Substitutions in a nanobody against a bacterial DUF4286 protein

The target is a small bacterial protein of the DUF4286 family, or possibly one domain of it. The site is mostly helical, with small and nonpolar side chains lying among a few charged ones.

Target sequence: MLVYSVTASVVKEVAPEWLHWMQRTHIPEVMATGFFTDYTLHRLVQPVVDPERVTFNIHYRCASMGELARYRKEAAPALQQAHQQRYGERVLAFRSILSEL

Starting nanobody: QVQLQESGGGLVQPGGSLRLSCAASGFTISDYAMGWFRQAPGKEREFVAASYGESGYTNYADSVKGRFTISTDNAKNTVYLQMNSLNSGDTAVYYCAALDLRSAKPANLENMDYWGQGTQVTVSS

The two are predicted to dock like this:
Amino acid sequence: MLVYSVTASVVKEVAPEWLHWMQRTHIPEVMATGFFTDYTLHRLVQPVVDPERVTFNIHYRCASMGELARYRKEAAPALQQAHQQRYGERVLAFRSILSEL
Amino acid sequence: QVQLQESGGGLVQPGGSLRLSCAASGFTISDYAMGWFRQAPGKEREFVAASYGESGYTNYADSVKGRFTISTDNAKNTVYLQMNSLNSGDTAVYYCAALDLRSAKPANLENMDYWGQGTQVTVSS
Repeated sequence: MLVYSVTASVVKEVAPEWLHWMQRTHIPEVMATGFFTDYTLHRLVQPVVDPERVTFNIHYRCASMGELARYRKEAAPALQQAHQQRYGERVLAFRSILSEL
Repeated sequence: QVQLQESGGGLVQPGGSLRLSCAASGFTISDYAMGWFRQAPGKEREFVAASYGESGYTNYADSVKGRFTISTDNAKNTVYLQMNSLNSGDTAVYYCAALDLRSAKPANLENMDYWGQGTQVTVSS
């Protein structure tokens, strides 16, 4: 199993609205594509790296590198564009691919 | 009560075009993955196209890519399928279907929550 990890640093003033949109709209749309089997969502409680921002992490579990590559080529551009249009620089994202041991 | 009502089917010559409509009531289409499926006589129902909420992501079966376009009009709560360059292999009953995005499930034949009654498309010379 692979984990597509998205770490988001969100300006605190928009973090409640961003979290609502993520849970109601964006994450459901990602899951509807069928590339991922499940997800988890967490908020970084400690350490506090920047008091003006809230950090979140989303882990999307994927069966294979092939499926993840297809997601990133075919679906991710539209989904990331939707996020970028809504939040711009108020959210900074770091993406990585992990392998479950 | 949820309803999906397809319209726009009919008889068309090869190479022709049709636009199917699916009017939804009882829910807001932007909260749903909206899809088109089709079933030819003697065949299993198959995926044609889907639109995935507000992101603008769309997906198509390989057999229709480049010829068919799914779109939505949120103000009319309606999803469309523009079908161009039709051929005899496109003859089928076309179904509109919806999956509540909040379920976080794949938008495929097995998971769709609601189905329309279907509209017949016939391509013949």

Residues are numbered sequentially along each chain, without an antibody scheme. All structures and outcomes were computed, not measured, with each sequence change judged by how a predicted interface scored.

The starting nanobody used CDR2 to reach target Glu29, Ala32, Thr33, Ala75 and Leu79, while CDR3 lay along the stretch from Pro28 to Gly34. Every substitution below was in the binder.

The first design was Y52R/S55V, in CDR2. Tyr52 had rested on target Ala32 and Thr33, while Ser55 made two hydrogen bonds to Glu29 and touched Leu79. It ranked worse than the start. Arg52 kept the packing and bonded to the Ala32 backbone, but Val55 lost both bonds, the pose shifted, and CDR3 let go of Met31 and Gly34. The missing serine hydroxyl may have contributed.

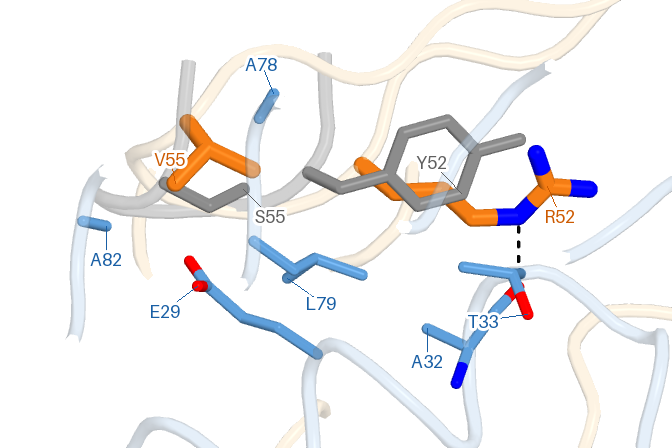
Y52R/S55V near target Glu29, Ala32, Thr33 and Leu79, with old side chains gray, new ones orange and target residues blue. Throughout, dashed lines are the polar contacts of just the one model drawn; the text goes by what most predictions agree on, which may be fewer bonds.

Y57R/L101Q replaced CDR2's Tyr57, which lay against target Thr33 and Ala75, and CDR3's Leu101, which covered Pro28 and Glu29. The predicted effect was strongly negative, and the nanobody could not be placed reliably. Making two largely nonpolar contacts polar at once was a plausible cause.

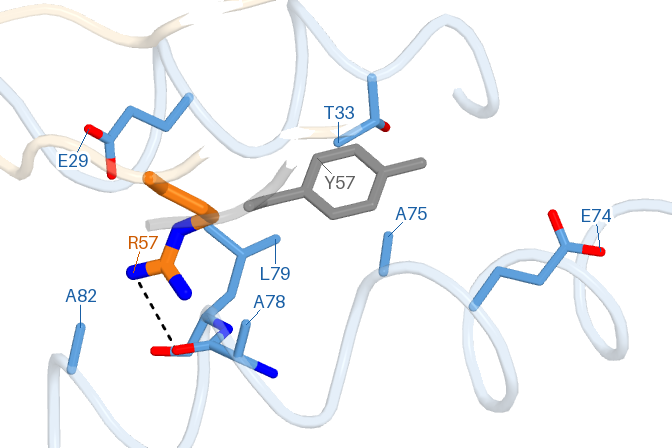
Y57R near target Thr33, Glu74, Ala75 and Leu79.

Y52N/K105R exchanged the ring over target Ala32 and Thr33, along with a CDR3 lysine that only grazed Met31 and Ala32. This was inferior by the score. Asn52 bonded to the Glu29 backbone but gave up the packing, and Arg105 remained peripheral. The new bond apparently did not make up for the ring.

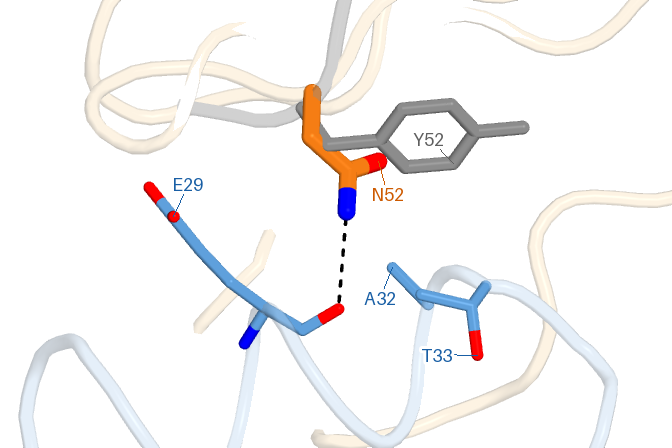
Y52N beside target Glu29, Ala32 and Thr33.

In E54K/A107L, both old residues had bonded through their main chains, Glu54 of CDR2 to target Glu29 and Ala107 of CDR3 to the Ala32 backbone. The design ranked better and became the running best. Both bonds persisted, and binder Pro106 eased off Gly34. Removing a negative charge near Glu29 may have helped, although no salt bridge formed and the leucine's share was unknown.

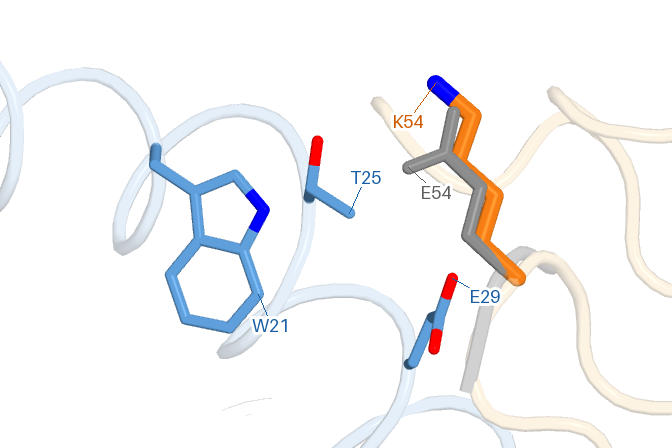
E54K with target Trp21, Thr25 and Glu29.

On that background, Y57M/K105R changed the tyrosine against target Thr33 and Ala75 and the lysine skimming Met31 and Ala32. It ranked far worse. Met57 kept those contacts and extended to Ala78 and Leu79, while Arg105 still hardly engaged. The contacts did not explain the drop.

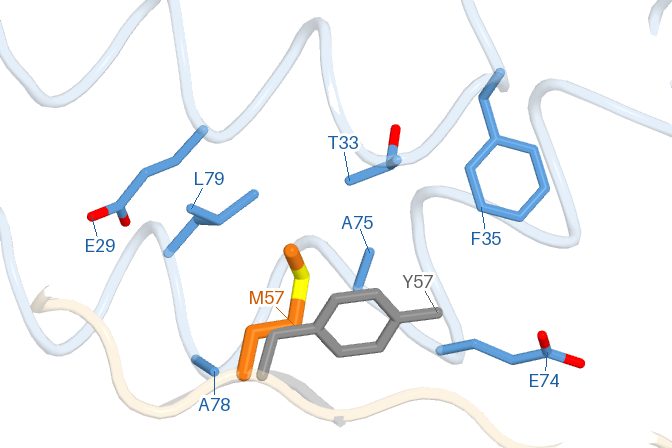
Y57M among target Thr33, Ala75, Ala78 and Leu79.

S55D/P106I altered the serine that bonded to target Glu29 and touched Leu79, and a CDR3 proline that brushed Met31, Ala32 and Gly34. The result was greatly inferior by the score, with no dependable pose. Aspartate could have repelled Glu29, and losing proline could have loosened the loop.

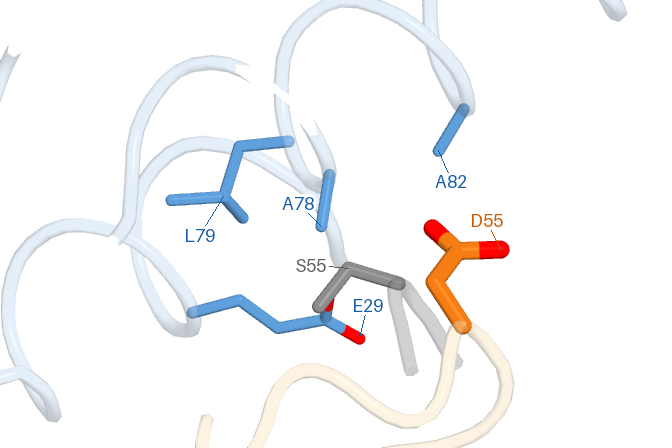
S55D, laid onto the earlier design's pose, near target Glu29 and Leu79.

A104V stood alone, at a CDR3 alanine that touched target Met31. Its predicted effect was positive, and it joined the running best. Val104 kept Met31 and also reached Pro28 and Tyr39, so its two extra methyl groups probably filled a hydrophobic patch that alanine had left partly uncovered.

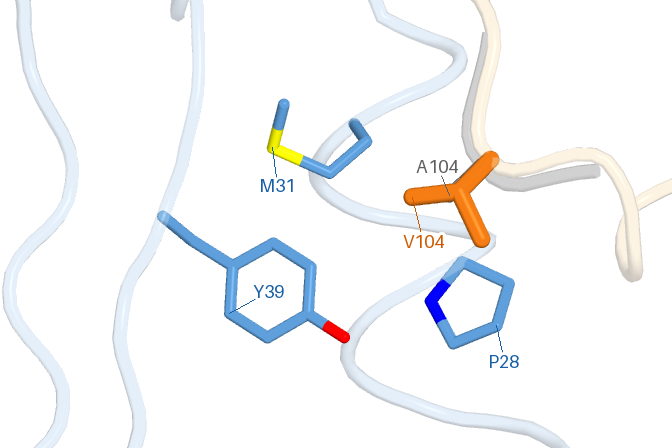
A104V with target Pro28, Met31 and Tyr39.

K54E/L107A restored the original residues at the two positions whose backbones bonded to target Glu29 and Ala32. It ranked worse. Both bonds held, Glu54 touched Thr25, and binder Pro106 returned to Gly34. The lysine and leucine pair was thus still favored alongside Val104, perhaps for reasons of charge.

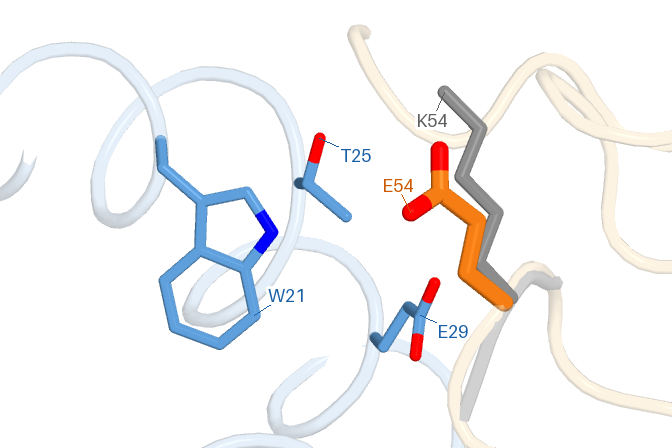
K54E beside target Trp21, Thr25 and Glu29.

G53A added a methyl group to a CDR2 glycine that scarcely met target Glu29. The predicted effect was large and negative. Yet Ala53 gained a backbone bond to Glu29, and binder Tyr52 gained one to the Ala32 backbone. The loop may have needed a conformation that glycine adopts more easily.

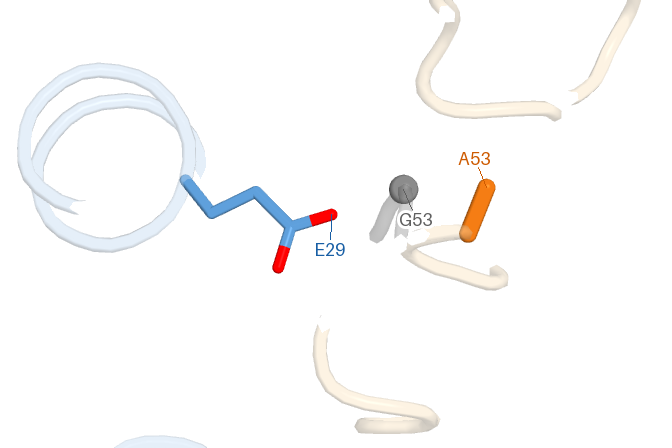
G53A next to target Glu29.

Y57V/K105L replaced Tyr57, by then against target Thr33, Glu74 and Ala75, and Lys105, still at the fringe of Met31 and Ala32. This design ranked far worse and yielded no trustworthy pose, leaving no contacts from which to judge either substitution.

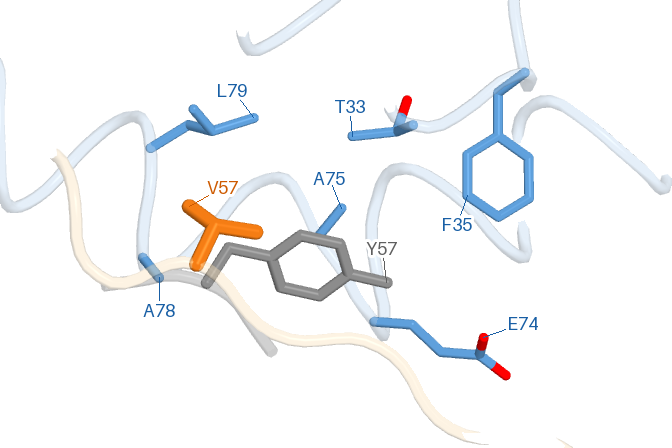
Y57V near target Thr33, Glu74, Ala75 and Leu79.

K54R/Y57V combined that change over target Thr33, Glu74 and Ala75 with one at the lysine whose backbone bonded to Glu29. By the score it was much inferior. Arg54 kept the bond, and Val57 moved to Ala75, Ala78 and Leu79. These contacts offered no clear explanation.

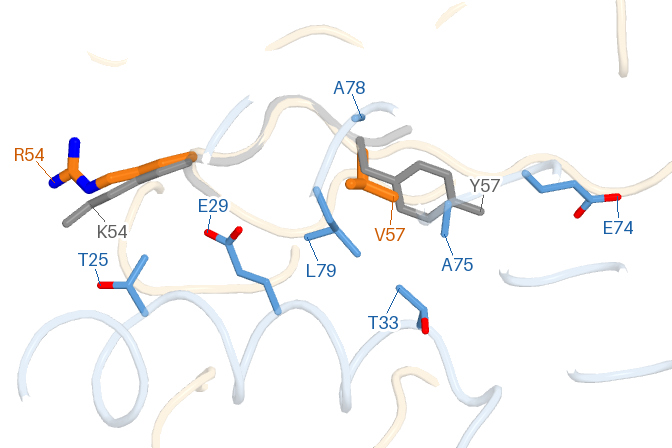
K54R/Y57V with target Glu29, Thr33, Ala75 and Leu79.

Y57V/N59G again replaced the ring on target Thr33, Glu74 and Ala75, this time along with a CDR2 asparagine that had no consistent partner. It ranked better, and both substitutions entered the running best. Val57 sat on Ala75 and Leu79, and Gly59 made no lasting contact. The binder's framework Lys65 formed a salt bridge with Glu74, despite nearing the like charge of Arg70. Trimming both side chains may have let the framework approach. Since valine had fared badly with other partners, its effect appeared to depend on context.

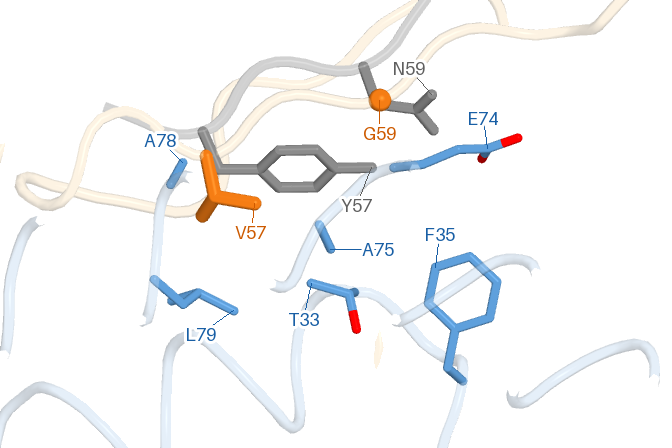
Y57V/N59G near target Thr33, Glu74, Ala75 and Leu79.

Y52P/V57L changed the tyrosine on target Ala32 and Thr33 and the valine on Ala75 and Leu79. The predicted effect was sharply negative. Both positions kept their partners, Leu57 added Ala78, and binder Asp62 formed a salt bridge with Arg70, though Leu101 lost Glu29. Proline may have strained CDR2, or leucine may have been too bulky.

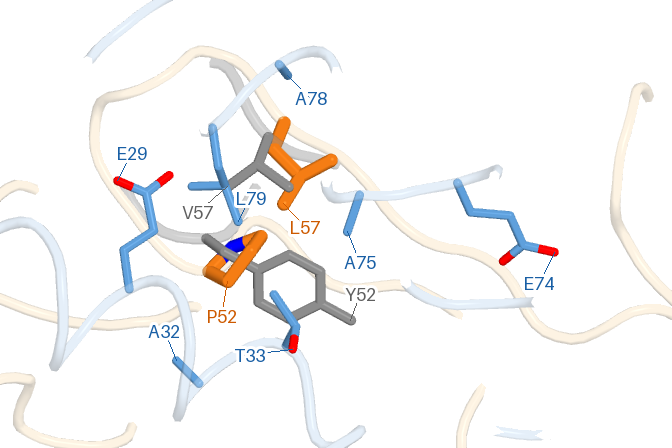
Y52P/V57L with target Ala32, Thr33, Ala75 and Leu79.

Y52M/L107W worked on two residues that met target Ala32, Tyr52 by packing there and on Thr33, and Leu107 by a backbone bond. It ranked far worse, and the placement became uncertain. Losing the tyrosine or crowding by tryptophan could each have been responsible.

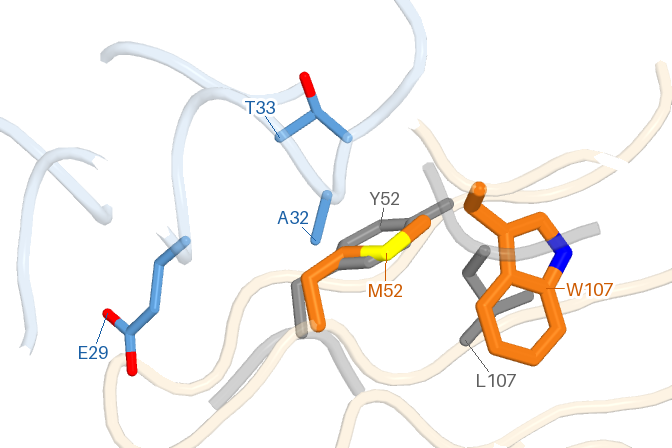
Y52M/L107W near target Glu29, Ala32 and Thr33.

L101V shortened the CDR3 leucine spanning target Pro28 and Glu29. It was inferior by the score. Val101 reached only Pro28, and binder Arg102 came close to the target's likewise positive Arg24. Leucine's extra length seemed necessary to cover both partners.

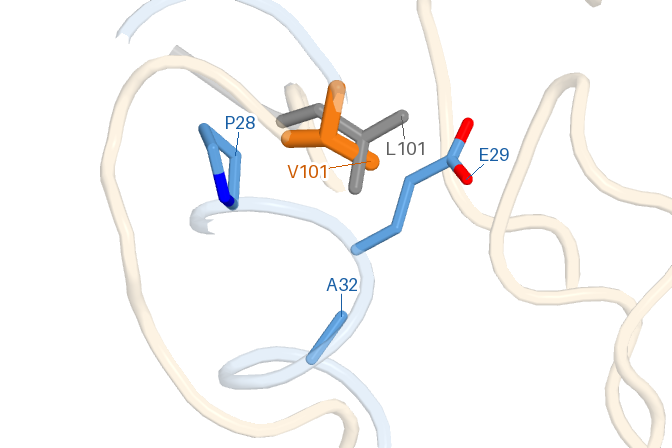
L101V beside target Pro28, Glu29 and Ala32.

Y52L was a single substitution at the ring over target Ala32 and Thr33. It ranked far worse. Leu52 touched the same two residues, and binder Val57 added Ala78. As every other design lacking Tyr52 had also lost ground, the ring's broad, flat shape probably mattered more than simply making contact.

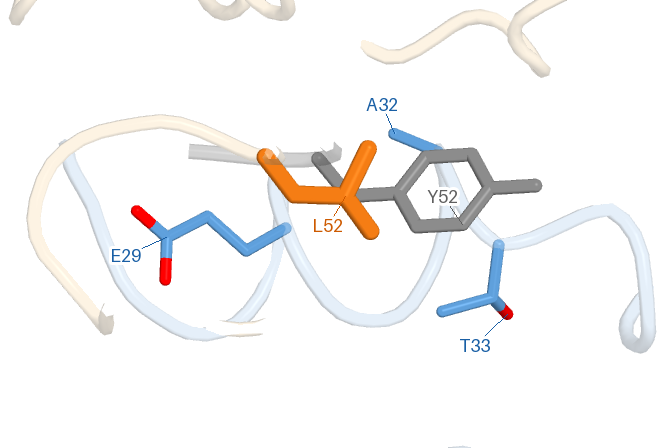
Y52L with target Glu29, Ala32 and Thr33.

The best design overall carried E54K/Y57V/N59G/A104V/A107L. It ranked far better than the start, and its interface was confidently predicted.

Final nanobody: QVQLQESGGGLVQPGGSLRLSCAASGFTISDYAMGWFRQAPGKEREFVAASYGKSGVTGYADSVKGRFTISTDNAKNTVYLQMNSLNSGDTAVYYCAALDLRSVKPLNLENMDYWGQGTQVTVSS

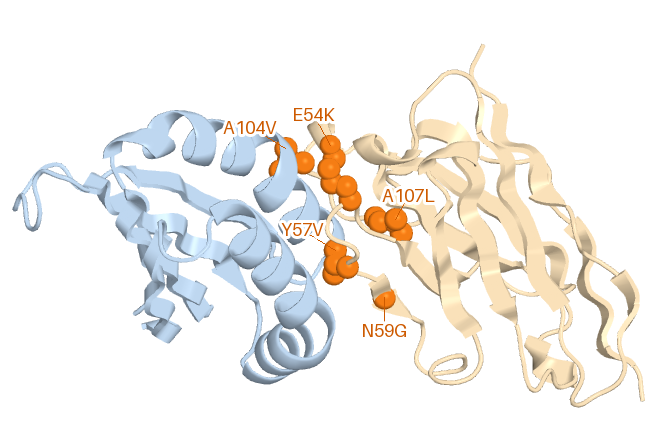
The final complex, with the target pale blue, the binder pale orange and side chains that differ from the start as orange spheres.

For this target, the predictions favor Tyr52 over target Ala32 and Thr33, glycine at binder position 53, and Ser55 donating hydrogen bonds to Glu29. In CDR3 they favor aliphatic side chains of the appropriate reach, with Leu101 across target Pro28 and Glu29, and Val104 against Pro28, Met31 and Tyr39. Lys54 and Leu107 are favored as a pair, their backbones bonding to target Glu29 and Ala32. Val57 on target Ala75 and Leu79 was favored only alongside Gly59, with binder Lys65 bridging to Glu74.

The predictions argue against replacing Tyr52, enlarging Gly53 or shortening Leu101, and more tentatively against acidic side chains near target Glu29. They also warn against seeking extra contacts for their own sake, since several designs that gained them ranked far worse.